# Editing a minibinder against a Lactobacillus HotDog protein

The target is a HotDog ACOT-type domain-containing protein from Lactobacillus.

Target sequence: MSFSFYKCELGDFVVTPGMLNHLGILHGGNLVKHLDSNLGIFVSRYNGTRCVTGRIDRMNFLKRSYVGDCVYFEASILKTSKHTVTVYSAIKHRKLGQKSDLIGEAVFTFVAVTPEFELVPMKPFEVINEEQKQFISEKLKQFQL

Starting binder sequence: DDDDDDDWIVLIASLNDFDEDEALDKAFDQVDFDFGQTIEMRIRYYYDPETGEYLVKIEIKVN

Co-folded model of the target and the binder:
């Protein structure tokens, strides 16, 4: 099966009391931390190298999460450059027997590196599936990339 | 600079004391975000020859 890094579901986590801010909601920094970690693994699997976060092009916080909420990510590669990969992720609540809620979305750019932080090549991302091409085009336009 | 209305939160960590992932985790623990906000972030990795430190500079813009 050669599914090409398109709408891939990444590791769920359940919000615990230790993840909350003083208002009793999932700390926004903790959400970014989970997303960054999961996307880093995702792009490292794509390229076969260490990848480090170069930037968050944009991250939109749309809904709060509370203890017991199950948060997961749905990631898609958008584009590559010589040393970078740009990834879109939807951020969702998993609901048993119901539609998932979109609670945020983000675009991250990662850099392929050695353990010594020296640049290495990023494999060019090639897409032939027309549905995937349309999705990528829409996200690049939406995030002004 | 009066044209720089985009205030960036700046966080700096030494990679001599932490690996890159630990430094980012500490930065994210210190900064909270809430629904209705949009953020951008950029990260620079560099060596400071005056201190002998490998550093990461994290800049976050909240809108």
């Amino acid at each position: 099966m050669s599914f090409s890094f398109y709408k891939c579901e990444l590791g769920d986590f359940v919000v615990t009391p230790g993840m909350l801010n003083h208002l009793g909601i999932l700390h926004g920094g903790n959400l970014v931390k989970h997303l960054d970690s999961n996307l880093g693994i995702f792009v490292s699997r794509y390229n076969g190298t260490r990848c480090v976060t170069g930037r968050i092009d944009r991250m939109n916080f749309l809904k709060r999460s509370y203890v017991g909420d199950c948060v997961y990510f749905e990631a898609s590669i958008l584009k590559t450059s010589k040393h970078t990969v740009t990834v879109y992720s939807a951020i969702k609540h998993r609901k048993l027997g119901q539609k998932s809620d979109l609670i945020g979305e983000a675009v991250f750019t990662f850099v392929a590196v050695t353990p010594e932080f020296e640049l290495v090549p990023m494999k060019p991302f090639e897409v032939i599936n027309e549905e995937q091409k349309q999705f990528i085009s829409e996200k690049l336009k939406q995030f002004q990339l | 600079d009066d044209d720089d209305d985009d205030d960036w939160i700046v966080l700096i960590a030494s990679l001599n004391d932490f690996d890159e992932d630990e430094a980012l985790d500490k930065a994210f623990d210190q900064v909270d975000f809430d629904f209705g906000q949009t953020i951008e972030m950029r990260i620079r990795y560099y060596y400071d020859p005056e201190t002998g430190e490998y550093l990461v500079k994290i800049e976050i813009k909240v809108n």

All structures and binding effects described here are computed predictions, not laboratory measurements.

## Trial 1: p.Phe28His

The starting binder is the first template, the best design so far on which edits are made. Its Phe28, in the first helix, rests against target Gly29, Val32, Lys33 and Asp36. With histidine there, the binder is predicted to bind more weakly.

His28 loses Asp36, nearby binder Asp32 loosens its hold, and the salt bridge to target Lys33 passes from binder Asp29 to Asp25. A smaller, more polar ring probably covers this target helix less well.

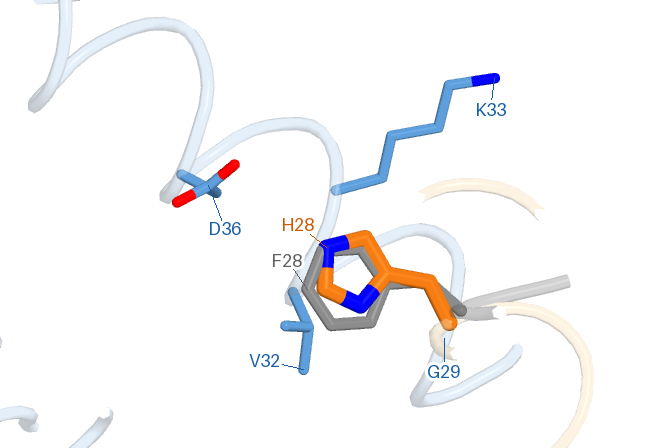
The p.Phe28His site, with the old side chain in gray, the new one in orange, and target Gly29, Val32, Lys33 and Asp36 in blue. Each close-up shows one of several predicted models, with close polar atoms joined by dashes; the text follows the consensus of the predictions, so the two can differ.

## Trial 2: p.Asp34Leu

Asp34, in the binder loop after the helix, forms a salt bridge with target Arg64. Computed binding goes down sharply when it becomes leucine.

The binder can no longer be placed reliably, so there are no new contacts to read. Leucine cannot pair with arginine's charge, and the loop may also need aspartate to hold its shape.

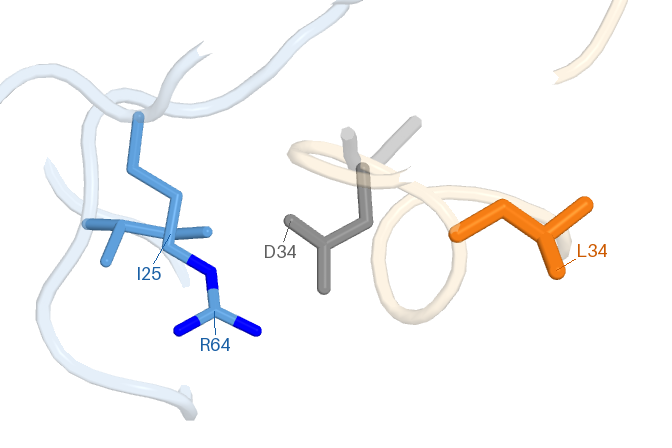
The p.Asp34Leu edit beside target Ile25 and Arg64.

## Trial 3: p.Ile43Val

On the binder's second strand, Ile43 touches target Thr53 and hydrogen-bonds to Gly54, backbone to backbone. Trimmed to valine, it comes out ahead in the prediction, and this variant becomes the template.

Val43 keeps those interactions and also packs against target Gly54, while binder Phe35 picks up target Leu62. Valine is still β-branched and suited to a strand, and its smaller size may let the paired strands settle closer.

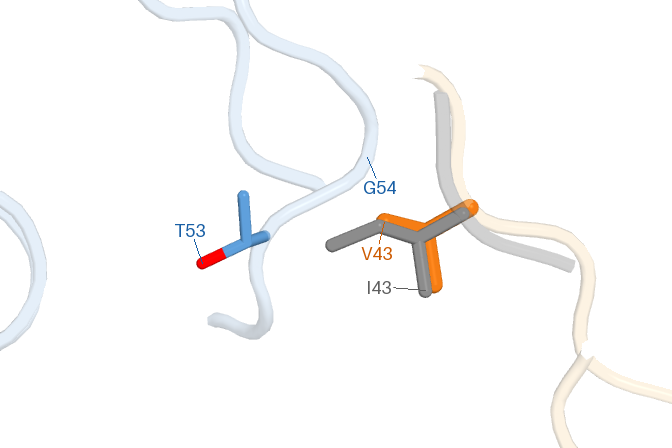
The p.Ile43Val edit with target Thr53 and Gly54.

## Trial 4: p.Tyr45Ser

Serine replaces binder Tyr45, which lies against target Val52 and Phe117 and hydrogen-bonds to the Thr53 backbone. The edit is predicted to be harmless but brings no gain, so the template stays.

Ser45 makes no lasting contact, and binder Glu20 loses its salt bridge to target Arg50. This end of the interface apparently contributes less than its contacts suggest.

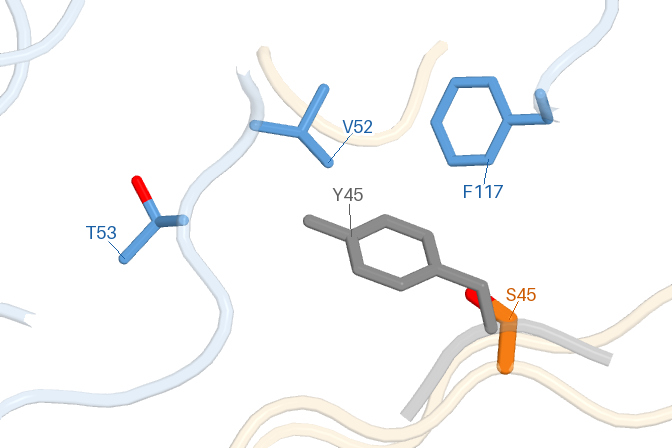
Target Val52, Thr53 and Phe117 around p.Tyr45Ser.

## Trial 5: p.Phe33Tyr + p.Tyr45Pro

Binder Phe33 sits among target Gly28, Gly29, Val32 and Phe61. It gains a hydroxyl, while Tyr45, next to target Val52, Thr53 and Phe117, becomes proline. The modelled interface deteriorates severely.

No trustworthy bound arrangement emerges. The hydroxyl may be hard to bury, and proline may disrupt the strand, but this trial cannot separate the two.

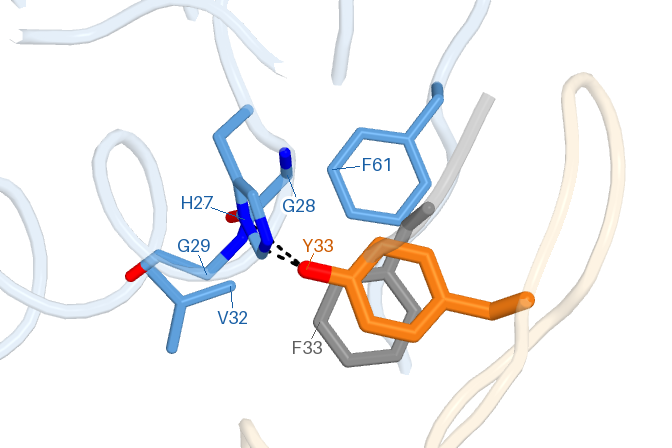
The p.Phe33Tyr edit amid target His27, Gly28, Gly29, Val32 and Phe61.

## Trial 6: p.Ile39Tyr

Binder Ile39 pairs with the backbone of target Met59 and packs against Met59 and Phe61. The tyrosine variant is predicted to bind much more weakly.

Tyr39 keeps the backbone bond and the Phe61 contact but loses the packing with Met59, and binder Asp32 lets go of target Asn21 and His27. The long ring probably fits this hydrophobic spot poorly and disturbs the neighbouring loop.

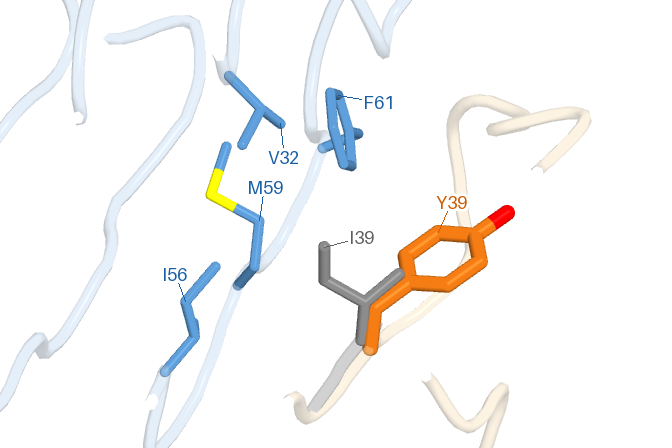
The p.Ile39Tyr edit with target Val32, Ile56, Met59 and Phe61.

## Trial 7: p.Ile39Arg + p.Tyr45Trp

Now binder Ile39, against target Met59 and Phe61, becomes arginine, and Tyr45, against target Val52 and Phe117, becomes tryptophan. The pair comes out far behind in the prediction.

The binder's position is left uncertain. A charge in the hydrophobic surroundings of position 39 is a plausible cause, although the bulky tryptophan could contribute.

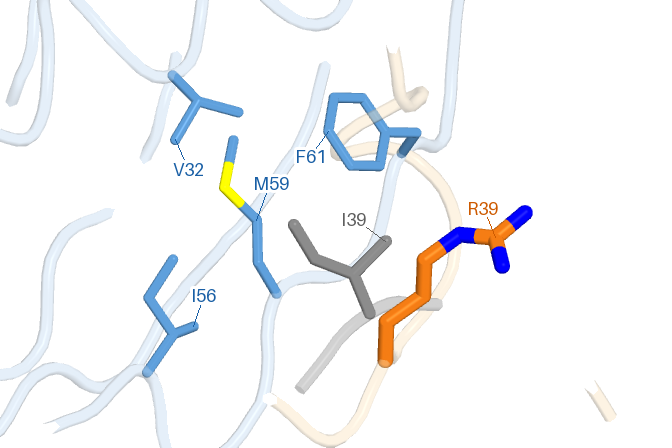
The p.Ile39Arg edit laid onto the template's pose, with target Val32, Ile56, Met59 and Phe61.

## Trial 8: p.Glu40Tyr

Binder Glu40 only grazes target Ile56 and Asp57. With tyrosine in its place, computed binding goes up, and the edit joins the template.

Tyr40 lies against target Arg58. At target Gly29, binder Val31 gains a backbone hydrogen bond while Phe33 loses its contact. The ring likely offers arginine a broad surface, and removing a negative charge near Asp57 may help too.

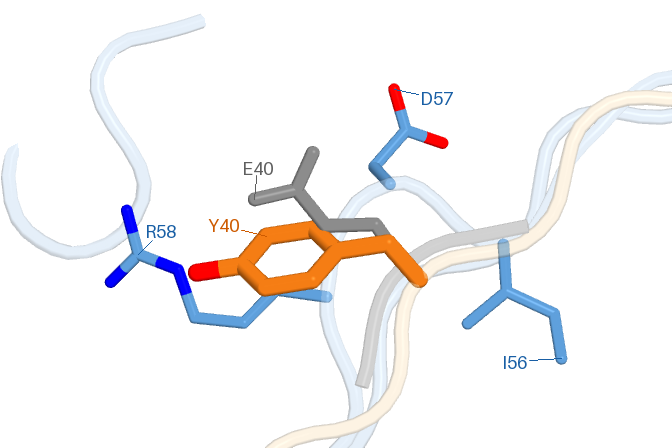
Target Ile56, Asp57 and Arg58 beside p.Glu40Tyr.

## Trial 9: p.Gln37Asn + p.Ile39Leu

Binder Gln37, whose backbone pairs with target Phe61, is shortened to asparagine, and Ile39, paired with and packed against target Met59, becomes leucine. Computed binding goes down steeply.

The prediction gives no dependable placement. Both new residues favor strands less than the old ones do, so the binder's pairing edge may be destabilized.

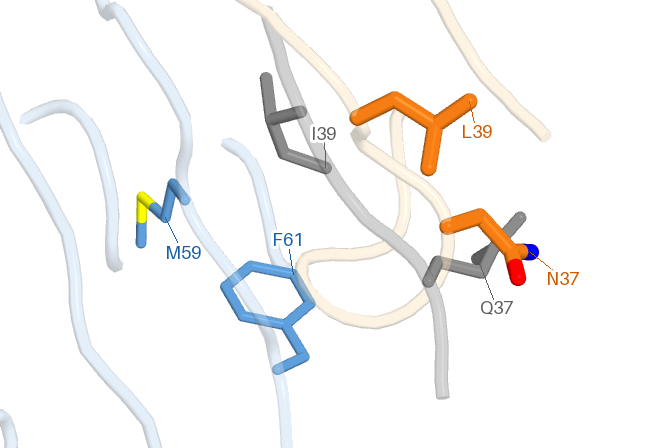
The p.Gln37Asn + p.Ile39Leu edits laid onto the template's pose, with target Met59 and Phe61.

## Trial 10: p.Gln37Asn

Here the binder's Gln37, backbone partner of target Phe61, changes to asparagine alone. The edit is predicted to be harmful, though less so than the preceding pair.

Asn37 keeps its backbone bond. At target Gly29, binder Val31 loses its hydrogen bond and Phe33 regains contact, suggesting a shifted loop. The milder result implies that Leu39 adds to the damage in trial 9, at least alongside Asn37.

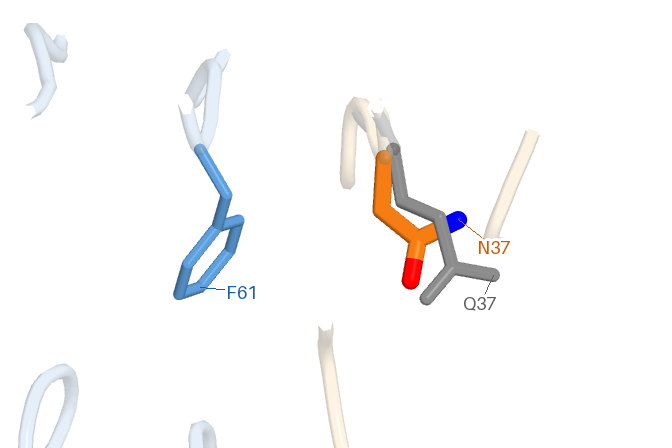
The p.Gln37Asn edit next to target Phe61.

## Trial 11: p.Phe35Pro

In the binder loop, Phe35 leans on target Leu62, Lys63 and Arg64. Proline leaves computed binding about level and is not carried forward.

Pro35 reaches the same residues plus target Phe61. A compact nonpolar side chain seems to serve as well as an aromatic one here.

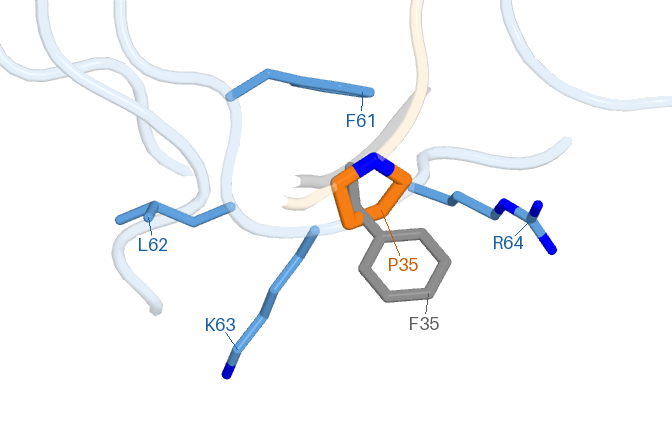
The p.Phe35Pro edit with target Phe61, Leu62, Lys63 and Arg64.

## Trial 12: p.Asp32Thr

Binder Asp32 hydrogen-bonds to target Asn21 and the Gly28 backbone, and nestles against Asn21 and His27. On changing it to threonine, the modelled interface deteriorates greatly.

Thr32 has no stable contact with the target, and binder Val31 loses its bond to target Gly29. The carboxylate probably anchors the loop at the start of the target helix, a job that a neutral hydroxyl does poorly.

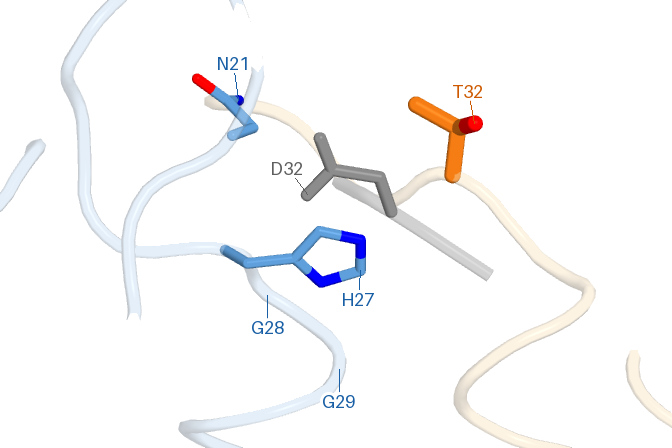
Target Asn21, His27, Gly28 and Gly29 around p.Asp32Thr.

## Trial 13: p.Met41Val + p.Tyr54Leu

Valine replaces binder Met41, which meets target Ile56 through backbone pairing and packing. Leucine replaces Tyr54, on the binder's third strand, which just brushes target Glu116. This variant is predicted to bind more weakly.

Val41 retains the Ile56 interactions and Leu54 reaches target Phe117, so the contacts do not explain the loss, and neither edit can be singled out.

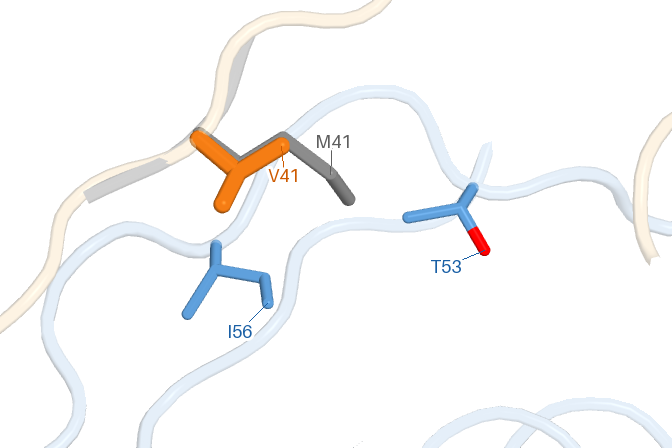
The p.Met41Val edit with target Thr53 and Ile56.

## Trial 14: p.Phe33Tyr

Binder Phe33, now touching target Gly28, Val32 and Phe61, becomes tyrosine with no accompanying edit. It comes out far behind in the prediction.

Again the binder finds no convincing position. The hydroxyl alone is enough, probably because this snug, mostly nonpolar site has neither room nor a partner for it. That could also account for trial 5, though it leaves the effect of Pro45 unknown.

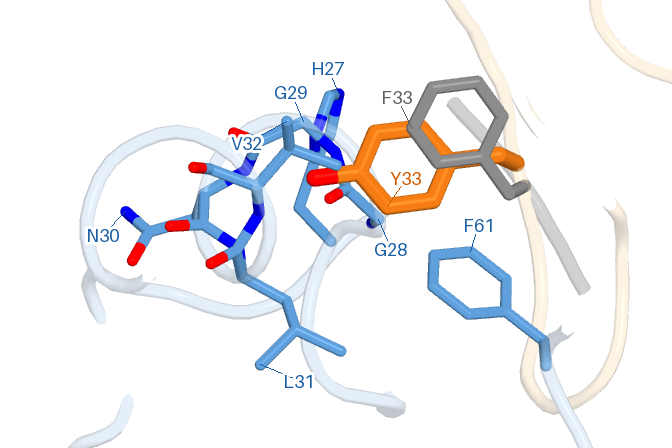
The p.Phe33Tyr edit laid onto the template's pose, with target His27, Gly28, Gly29, Asn30, Leu31, Val32 and Phe61.

## Trial 15: p.Phe28Trp + p.Phe35Val

Binder Phe28, over target Gly29, Val32, Lys33 and Asp36, grows to tryptophan, while Phe35, on target Leu62, Lys63 and Arg64, shrinks to valine. The modelled interface improves, and both edits enter the template.

Trp28 trades target Asp36 for Ile56, and Val35 trades target Arg64 for Phe61. Binder Phe33 adds target Met59 and binder Tyr40 adds target Asp57, although binder Thr38 loses its hydrogen bond to target Asn60. Fuller hydrophobic packing between the target's helix and strand may explain the gain, but the credit belongs to the pair.

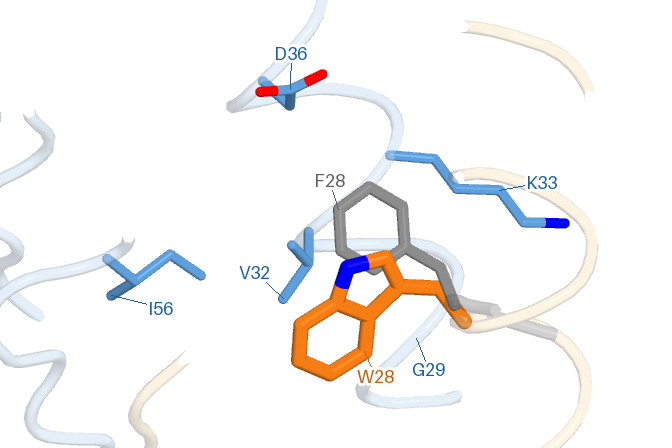
The p.Phe28Trp edit with target Gly29, Val32, Lys33, Asp36 and Ile56.

## Trial 16: p.Val35Met + p.Met41Val

Binder Val35, against target Phe61, Leu62 and Lys63, becomes methionine, and Met41, against target Ile56, becomes valine. The combination is predicted to be very harmful.

Met35 exchanges target Phe61 for Arg64, binder Phe33 loses target Met59, and Val41 still holds Ile56. Since Val41 also appears in trial 13, it falls under suspicion, but neither trial isolates it.

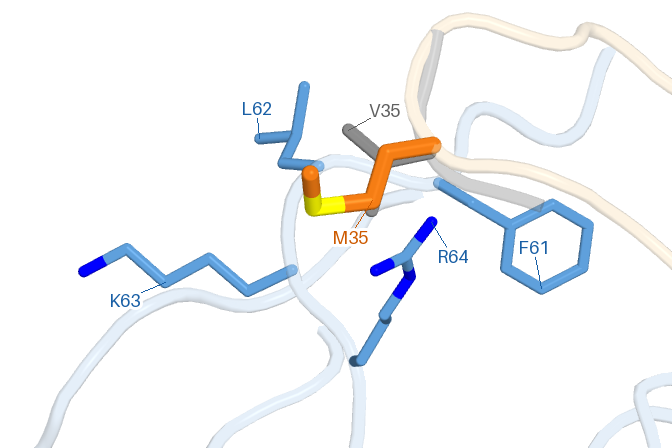
Target Phe61, Leu62, Lys63 and Arg64 beside p.Val35Met.

## Trial 17: p.Gly36Lys + p.Ile39Trp

Lysine replaces binder Gly36, which bonds to the backbone of target Phe61, and tryptophan replaces Ile39, the partner of target Met59. Computed binding goes down by a wide margin.

The complex is too uncertain to read contacts from. Tryptophan may crowd the site, as tyrosine seems to, and glycine may allow a backbone shape that lysine resists.

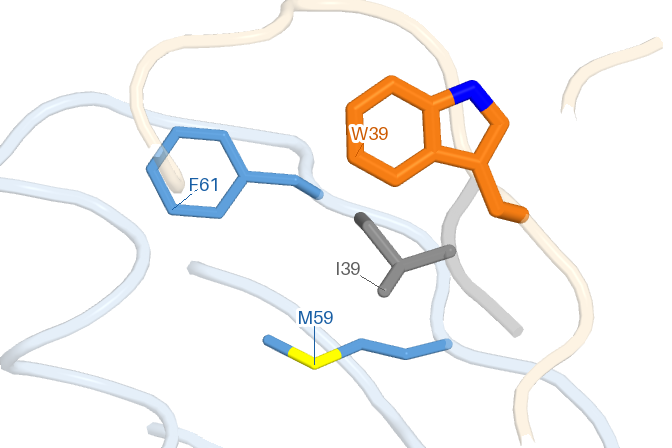
The p.Ile39Trp edit laid onto the template's pose, with target Met59 and Phe61.

## Trial 18: p.Met41Ala

Binder Met41, paired with and resting on target Ile56, is cut back to alanine. The modelled interface deteriorates.

Ala41 keeps both kinds of interaction, but packing shifts elsewhere: binder Phe33 loses target Met59, and binder Ile39 takes over from Val35 against target Phe61. Methionine's length probably fills space that shorter residues leave empty, which would also fit the Val41 variants.

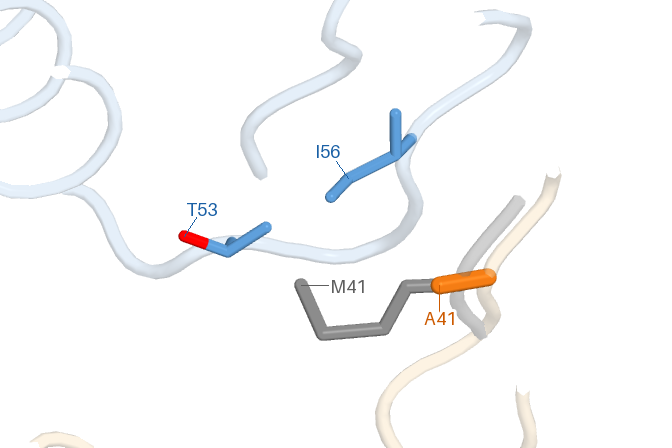
The p.Met41Ala edit with target Thr53 and Ile56.

## Trial 19: p.Leu15Ile

Leu15, in a binder loop, touches target Phe117. Swapping it for isoleucine makes essentially no difference to predicted binding, and the template is kept.

Ile15 touches Phe117 too, so this contact seems indifferent to where the side chain branches.

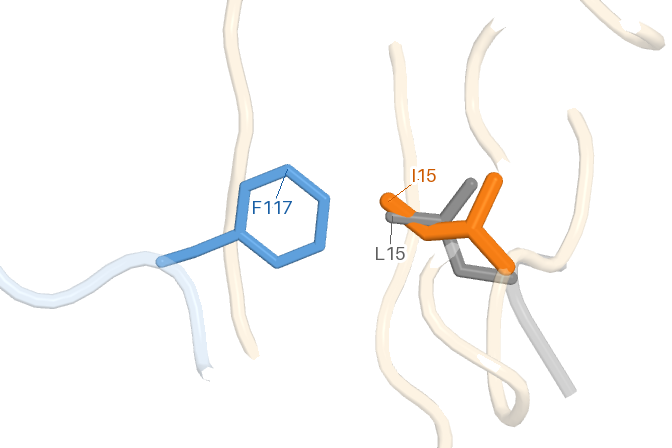
The p.Leu15Ile edit next to target Phe117.

## The final design and what the target wants

The best design is the template from trial 15, carrying p.Phe28Trp + p.Phe35Val + p.Glu40Tyr + p.Ile43Val. It is predicted to bind far more tightly than the starting binder, and its interface is modelled with confidence.

Final binder sequence: DDDDDDDWIVLIASLNDFDEDEALDKAWDQVDFDVGQTIYMRVRYYYDPETGEYLVKIEIKVN

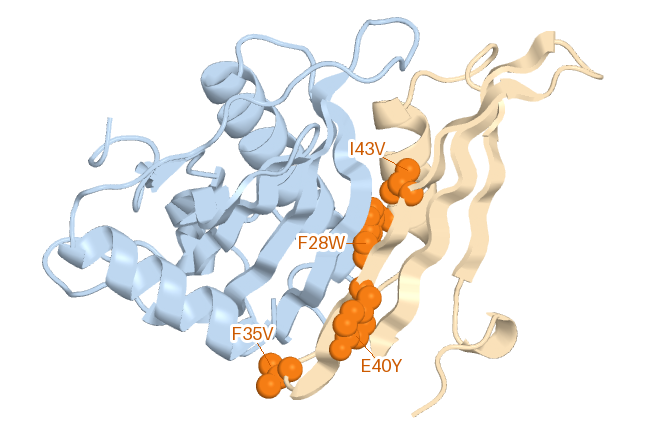
The whole final complex, with the target in pale blue, the binder in pale orange and the side chains that differ from the start as orange spheres.

The predictions favor a binder strand, from Gly36 to Val43, that pairs with the backbone of target Phe61, Met59, Ile56 and Gly54. Along it they prefer glutamine over asparagine at 37, isoleucine at 39, tyrosine at 40 against target Arg58, a long methionine at 41 and a compact valine at 43.

In the preceding binder loop, they favor Asp32 for hydrogen bonds to target Asn21 and Gly28, Phe33 for the nonpolar site by target Val32 and Phe61, and Asp34 opposite target Arg64. A large aromatic at binder position 28 and a small nonpolar residue at 35 do well together. Binder positions 15 and 45, near target Phe117, look more forgiving.

The changes to avoid in the binder, according to the predictions, are removing the carboxylate at 32 or 34, adding a hydroxyl at 33, putting histidine at 28 and shortening 41. Ile39 is also best kept, since every variant replacing it, alone or in combination, comes out far behind.